Biochemist: The target is the DNA-binding protein HmvA from Methanococcus voltae.

Target sequence: MIPKGTVKRIMKDNTEMYVSTESVVALVDILQEMIVTTTKIAEENAAKDKRKTIKARDIEECDAERLKEKILQVSERTEKVNMLANEILHVIASELERY

Starting minibinder: NNKKKKKEFKKLIKKLIKKIKKKNGDSPETKFQIFIIKKLTKKVLKIGDSEMLDRLIKKLKKLQ

Backbone model:
Amino acid sequence: MIPKGTVKRIMKDNTEMYVSTESVVALVDILQEMIVTTTKIAEENAAKDKRKTIKARDIEECDAERLKEKILQVSERTEKVNMLANEILHVIASELERY
Amino acid sequence: NNKKKKKEFKKLIKKLIKKIKKKNGDSPETKFQIFIIKKLTKKVLKIGDSEMLDRLIKKLKKLQ
């Protein structure tokens, strides 16, 4: 789990507003899922080079489109996924891919 | 009117997010799904033309 104290300190350093405990928890949840999703993409990138070590370039090659695709793949496989949110994601992503 | 369609799109997304939160709104996975929906919505509002907005509004209304 990402330390909440560290996240709160970073948030406070980047705003003049008060930072609520609830906002810190919400950001921690988002960041932890981003770490998990980014790691899975980086694993795929390393595997393309036949490596068993994730390198910095594997992380740097992740972009928003790859994160979206991985989330959609995971959402199809687990009951933890909100099905309405999944359908909305697919609808919007499909339209954006046309451009 | 593109501005009017963007406003309608925003309202529709807000309503759908409220509906999402009624079920499993506290789970990390659902919070991340909402975060990504918001990011994609910003991109639609930035680059979306009238045809994209019309199709999105039609499809998303079916999910209400």
């Amino acid at each position: 789990m990402i330390p909440k104290g560290t996240v709160k300190r970073i948030m406070k350093d980047n705003t003049e507003m008060y930072v609520s405990t609830e906002s810190v928890v919400a950001l921690v949840d988002i960041l932890q899922e981003m770490i998990v999703t980014t790691t899975k993409i980086a694993e795929e990138n390393a595997a393309k080079d036949k490596r068993k070590t994730i390198k910095a370039r594997d992380i740097e090659e992740c972009d928003a489109e790859r994160l979206k695709e991985k989330i959609l793949q995971v959402s199809e496989r687990t009951e933890k996924v909100n099905m309405l949110a999944n359908e909305i994601l697919h609808v919007i992503a499909s339209e954006l891919e046309r451009y | 009117n593109n501005k009017k369609k963007k406003k309608e799109f925003k309202k529709l997304i807000k309503k759908l997010i409220k509906k999402i939160k009624k079920k499993n709104g506290d789970s990390p996975e659902t919070k991340f799904q909402i975060f990504i929906i918001k990011k994609l919505t910003k991109k639609v509002l930035k680059i979306g033309d009238s045809e994209m907005l019309d199709r999105l509004i039609k499809k998303l209304k079916k999910l209400q």

Every structure and binding effect discussed here is inferred by computation rather than measured.

What happens with K23->I and N24->Q in the binder?

Structural biologist: The pair is predicted to be neutral, so the starting design stays. Both positions are in the binder's first helix, where K23 makes a backbone hydrogen bond to target N82. The mutant cannot be placed reliably, so its contacts are unknown.

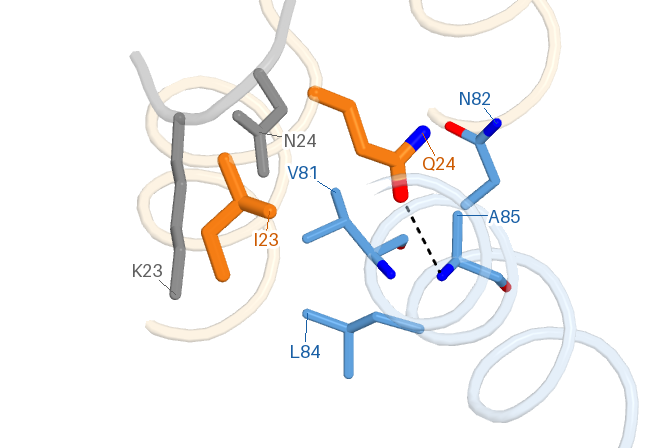
K23->I and N24->Q near target V81, N82 and A85, with old side chains gray, new ones orange and target residues blue. Throughout, dashed lines are the polar contacts of just the one model drawn; the text goes by what most predictions agree on, which may be fewer bonds.

Biochemist: What about N24->Q with D49->A?

Structural biologist: This mutant is predicted to be beneficial and becomes the best design so far. Binder N24 has no stable contact, but the longer glutamine reaches target N82 and hydrogen-bonds to the backbone of A85. In a binder loop, A49 still touches target Y99, without the aspartate's hydrogen bond. Either mutation could be responsible.

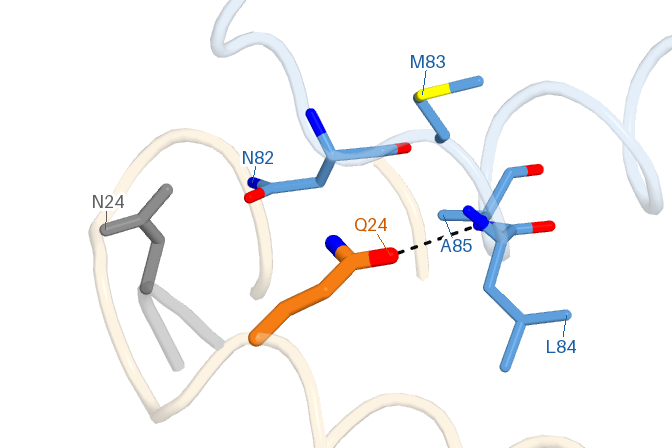
N24->Q beside target N82, L84 and A85.

Biochemist: And adding K22->R?

Structural biologist: The prediction is neutral, and it is not kept. Neither positive side chain engages the target steadily from this spot in the first helix.

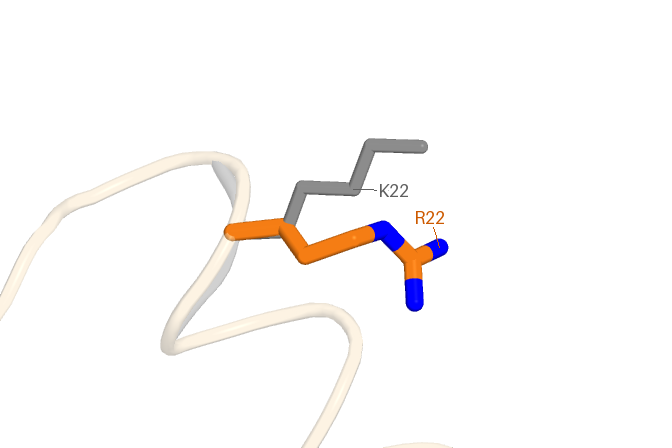
K22->R, with the old binder laid onto the new pose and no target residue close enough to draw.

Biochemist: How do Q24->F and I36->R fare?

Structural biologist: They are predicted to be strongly beneficial, and both carry forward. Binder F24 trades the glutamine's contacts for packing against target K80 and V81. In the second helix, R36 keeps the isoleucine's contact with target L89, loses I71 and forms a salt bridge with E22. The whole binder also shifts, so the gain may reflect its new seating as much as either side chain.

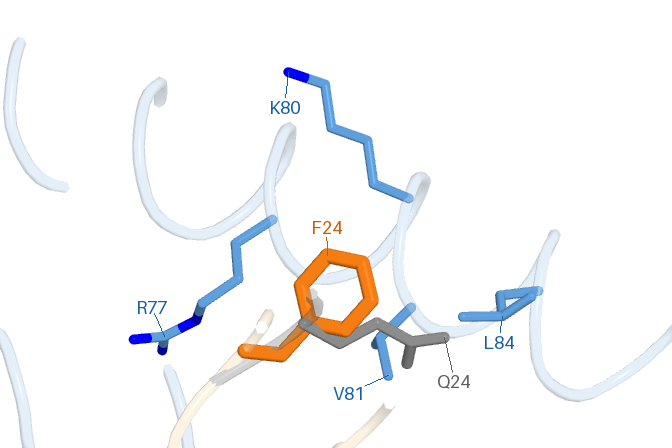
Q24->F near target R77, K80 and V81, with the old binder laid onto the new pose.

Biochemist: What does T30->L do?

Structural biologist: It is predicted to be neutral, so T30 stays in the second helix. Threonine only grazes target V81, while leucine rests against it, but that extra nonpolar contact apparently adds little.

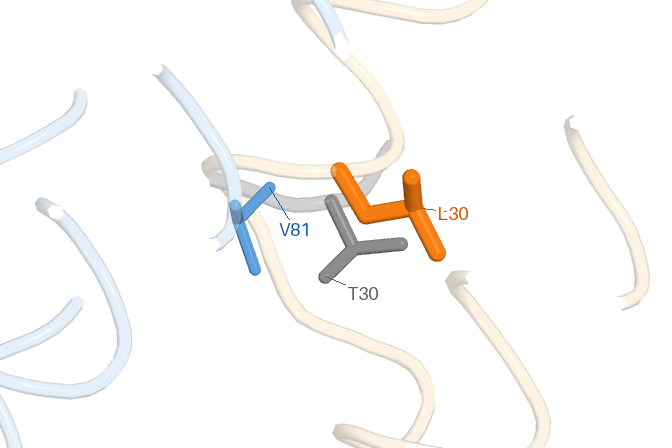
T30->L beside target V81.

Biochemist: And K23->I, E29->T and I34->A together?

Structural biologist: A beneficial effect is predicted, and all three are kept. Binder positions 23 and 34 have no stable contact before or after. In the second helix, T29 touches target T78 and V81 as the glutamate does, but hydrogen-bonds to target D29 instead of N82. A small hydroxyl plausibly suits that acidic neighbor better than another negative charge, though the mutation is not isolated.

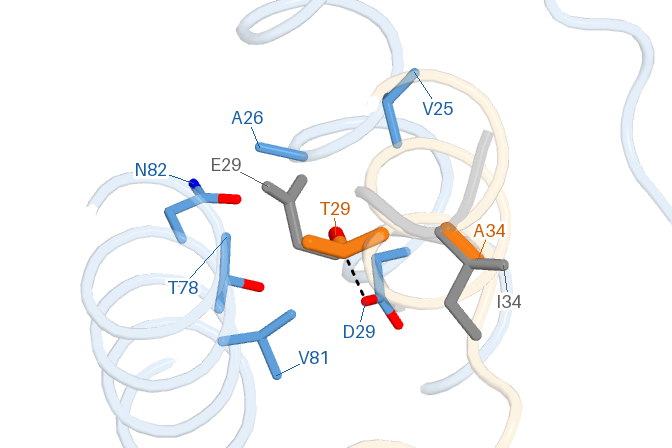
E29->T and I34->A with target D29, T78, V81 and N82.

Biochemist: What about P28->G on its own?

Structural biologist: It is predicted to be beneficial and joins the best design so far. Proline, early in the second helix, leans on target V28 and D29, whereas glycine makes a backbone hydrogen bond to D29. Glycine has the backbone NH that proline lacks and allows a close approach, which may explain the gain.

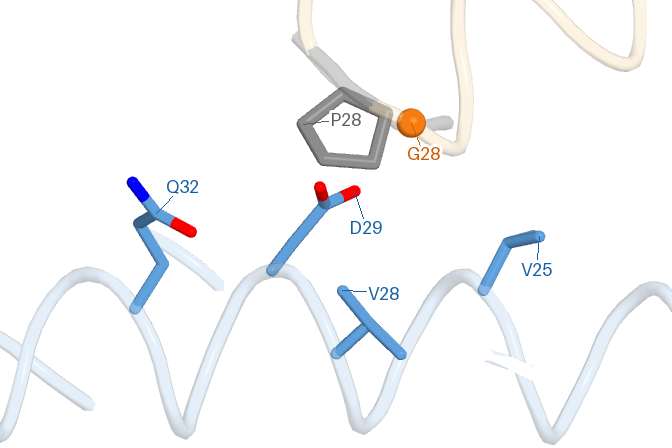
P28->G near target V25, V28 and D29.

Biochemist: What comes of I13->F, S27->Q and R36->K?

Structural biologist: The set is predicted to be strongly deleterious and is dropped. Binder F13 loses the isoleucine's faint contact with target I92, loop residue Q27 meets target M1, and K36 only brushes target L89, where arginine lies against it. Weaker packing there may contribute, but the three effects cannot be separated.

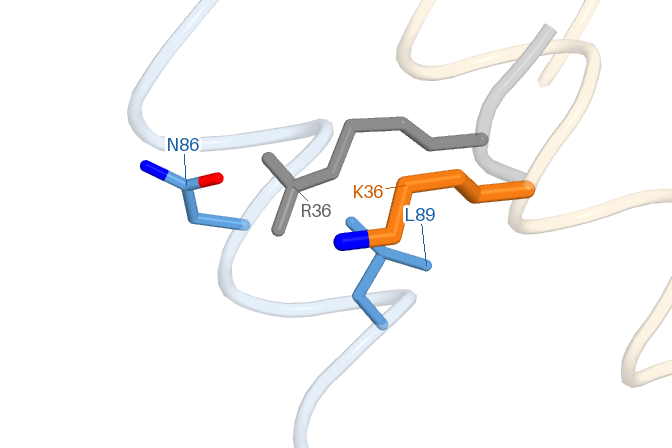
R36->K beside target N86 and L89.

Biochemist: And F24->N with K31->R?

Structural biologist: This is predicted to be neutral, and neither is kept. By now binder F24 touches target D29, V74, R77 and T78, and asparagine retains only R77. Binder R31 makes fuller contact with target M1 but approaches the like-charged K4. The contacts don't explain why losing the ring costs so little.

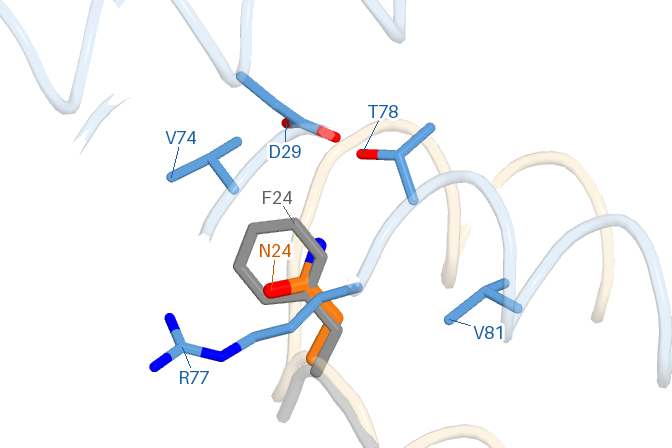
F24->N among target D29, V74, R77 and T78.

Biochemist: What about F24->Q alone?

Structural biologist: That mutation is predicted to be strongly deleterious, so F24 stays. The ring is gone, and with no trustworthy placement for the mutant, its contacts offer no explanation.

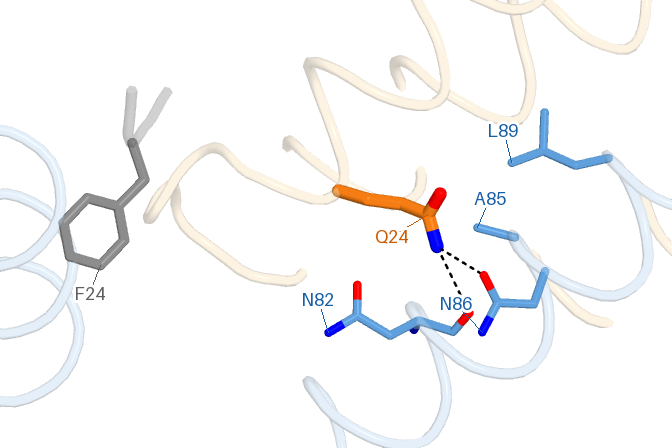
F24->Q near target N82, A85, N86 and L89, with the old binder laid onto the new pose.

Biochemist: And F24->N paired with E51->K?

Structural biologist: The outcome is predicted to be neutral, leaving the best design so far unchanged. Binder N24 touches and hydrogen-bonds to target R77, perhaps offsetting the lost ring. In the third helix, E51 only skims target Y99, and lysine finds no lasting partner.

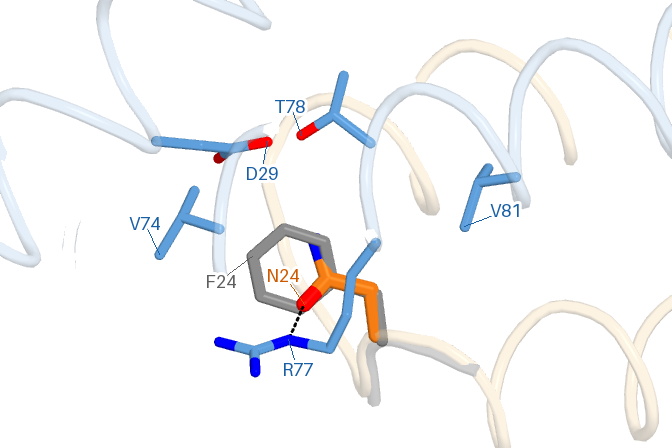
F24->N with target V74, R77 and T78.

Biochemist: How about I20->M, F24->Q and K59->R?

Structural biologist: Together they are predicted to be neutral and are not adopted. Binder M20 covers target V81, L84 and A85 just as isoleucine does. Q24 sits against target R77 and hydrogen-bonds to T78. In the third helix, R59 keeps the lysine's contact with target V91 and salt bridge to E95, adding a hydrogen bond to S94. Glutamine at 24 thus seems tolerable in the right company.

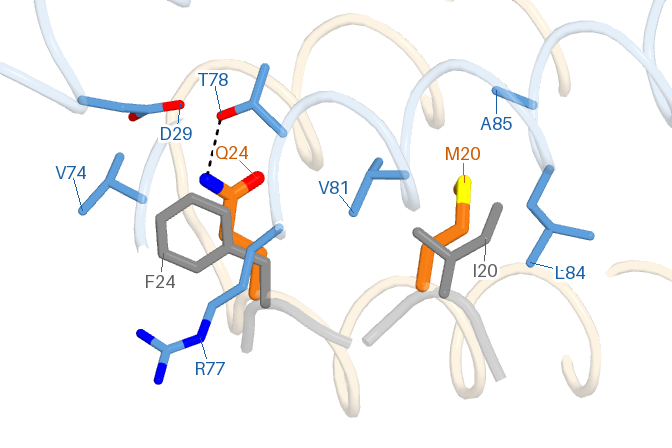
F24->Q and I20->M near target R77, T78, V81, L84 and A85.

Biochemist: What does K59->V do?

Structural biologist: It is predicted to be neutral and is left out. Valine still touches target V91 but cannot pair with E95, suggesting that this salt bridge is dispensable.

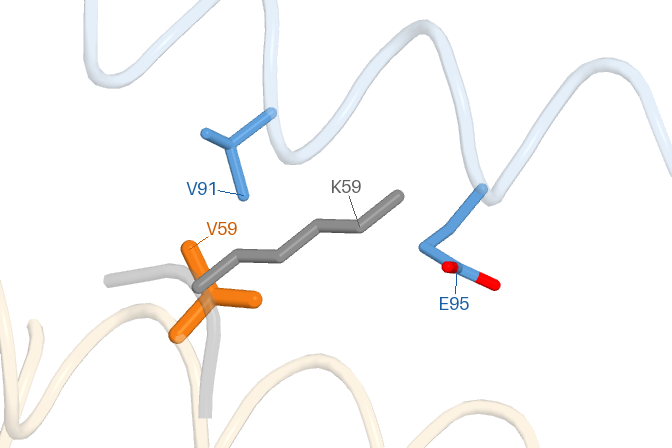
K59->V beside target V91 and E95.

Biochemist: And G28->P with T29->E?

Structural biologist: This double reversion is predicted to be strongly deleterious and is discarded. Both binder positions lose their hydrogen bonds to target D29, and the glutamate puts a negative charge beside it. A new salt bridge to target R77 and a hydrogen bond to T78 apparently fail to compensate.

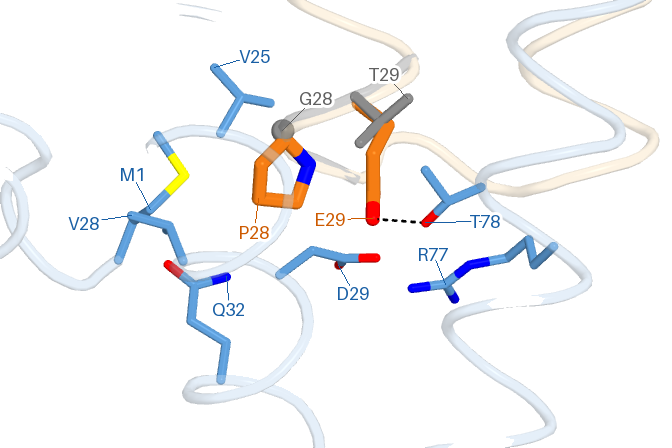
G28->P and T29->E near target V28, D29, R77 and T78.

Biochemist: What about F24->N, T29->E and I37->L?

Structural biologist: A strongly deleterious effect is predicted, so none is kept. Binder E29 hardly reaches the target, and the hydrogen bonds from positions 28 and 29 to target D29 vanish. N24 moves to target V81 and N82, while L37 in the second helix keeps target I88 and L89 but loses A85. The lost hydrogen bonds are a plausible cause, though not an isolated one.

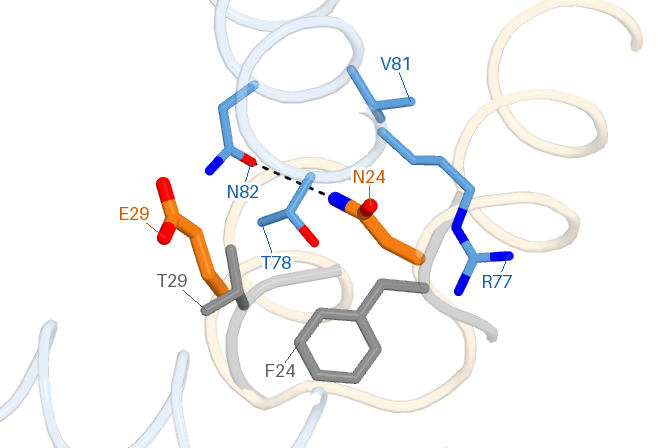
F24->N and T29->E near target T78, V81 and N82, with the old binder laid onto the new pose.

Biochemist: How do F24->Q, K31->Q and K59->R fare?

Structural biologist: They are predicted to be slightly beneficial, making this the best design so far. In place of the ring, binder Q24 hydrogen-bonds to target T78 and the backbone of V74 while still touching R77. R59 adds its bond to target S94, and position 31 remains in marginal contact with target M1. Both mutants that tolerate F24->Q carry R59, so arginine may help, but it is never tested alone.

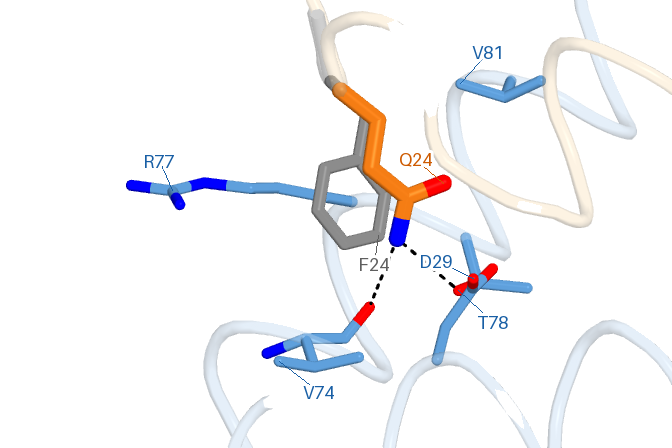
F24->Q among target V74, R77 and T78.

Biochemist: And T29->E with L63->F?

Structural biologist: The pair is predicted to be strongly deleterious and is dropped. In the third helix, F63 adds target L84 and V91 to the leucine's contacts with E87 and I88. Binder E29 hydrogen-bonds to target N82, but it and G28 both lose their hold on target D29, which again may be the main cost.

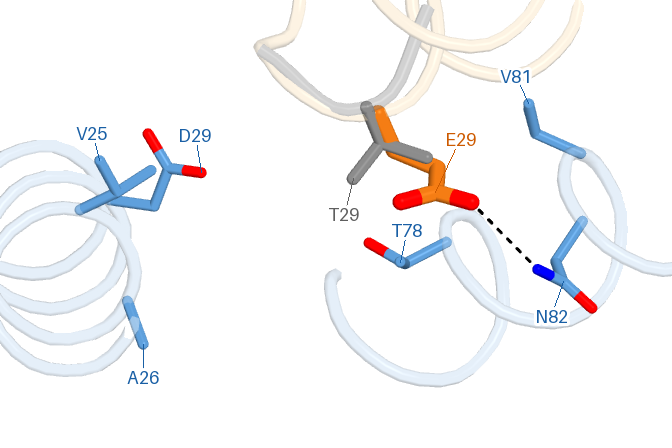
T29->E near target D29, T78, V81 and N82.

Biochemist: What about I23->M, T29->H and R59->W?

Structural biologist: This mutant is predicted to be strongly deleterious too, and is not kept. Binder H29 retains the backbone hydrogen bond to target D29 but loses the threonine's side-chain bond. M23 gives up contact with target R77, and W59 keeps target V91 without the polar links to S94 and E95. Any of these could contribute.

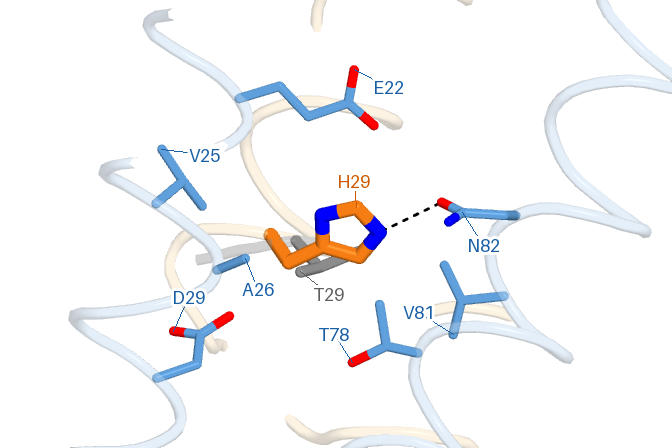
T29->H near target D29, T78, V81 and N82.

Biochemist: Which design is best overall?

Structural biologist: The one that adds F24->Q, K31->Q and K59->R. Relative to the start, it carries K23->I, N24->Q, P28->G, E29->T, K31->Q, I34->A, I36->R, D49->A and K59->R. Together these are predicted to be strongly beneficial, with a confidently modelled interface.

Its sequence is: NNKKKKKEFKKLIKKLIKKIKKIQGDSGTTQFQAFRIKKLTKKVLKIGASEMLDRLIKRLKKLQ

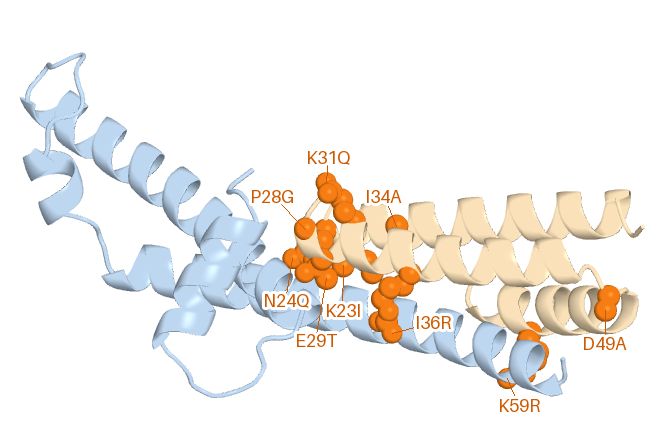
The final complex, with the target pale blue, the binder pale orange and side chains that differ from the start as orange spheres.

Biochemist: So what does this target want from a binder?

Structural biologist: The predictions favor a nonpolar face along the target's helix from V81 to L96, supplied by binder L16, I20, I37, L40, V44, L56, L60 and L63, with I47, A49 and M52 against target Y99. Most of these are never varied, so their role is inferred from contacts.

The clearest preference is for small residues that hydrogen-bond to target D29: glycine at binder position 28, supported by a single mutation, and threonine at 29, supported only by combinations. Position 24, facing target V74, R77 and T78, takes phenylalanine or, depending on accompanying mutations, an amide side chain. The favored design also has arginine at 36 against target L89 and at 59 near target V91, S94 and E95, although valine does as well as lysine at 59.

The predictions argue against proline at binder position 28, against F24->Q on its own and, more tentatively, against histidine at 29 or lysine at 36. Most consistently, they disfavor mutants that return glutamate to position 29, near the target's acidic D29.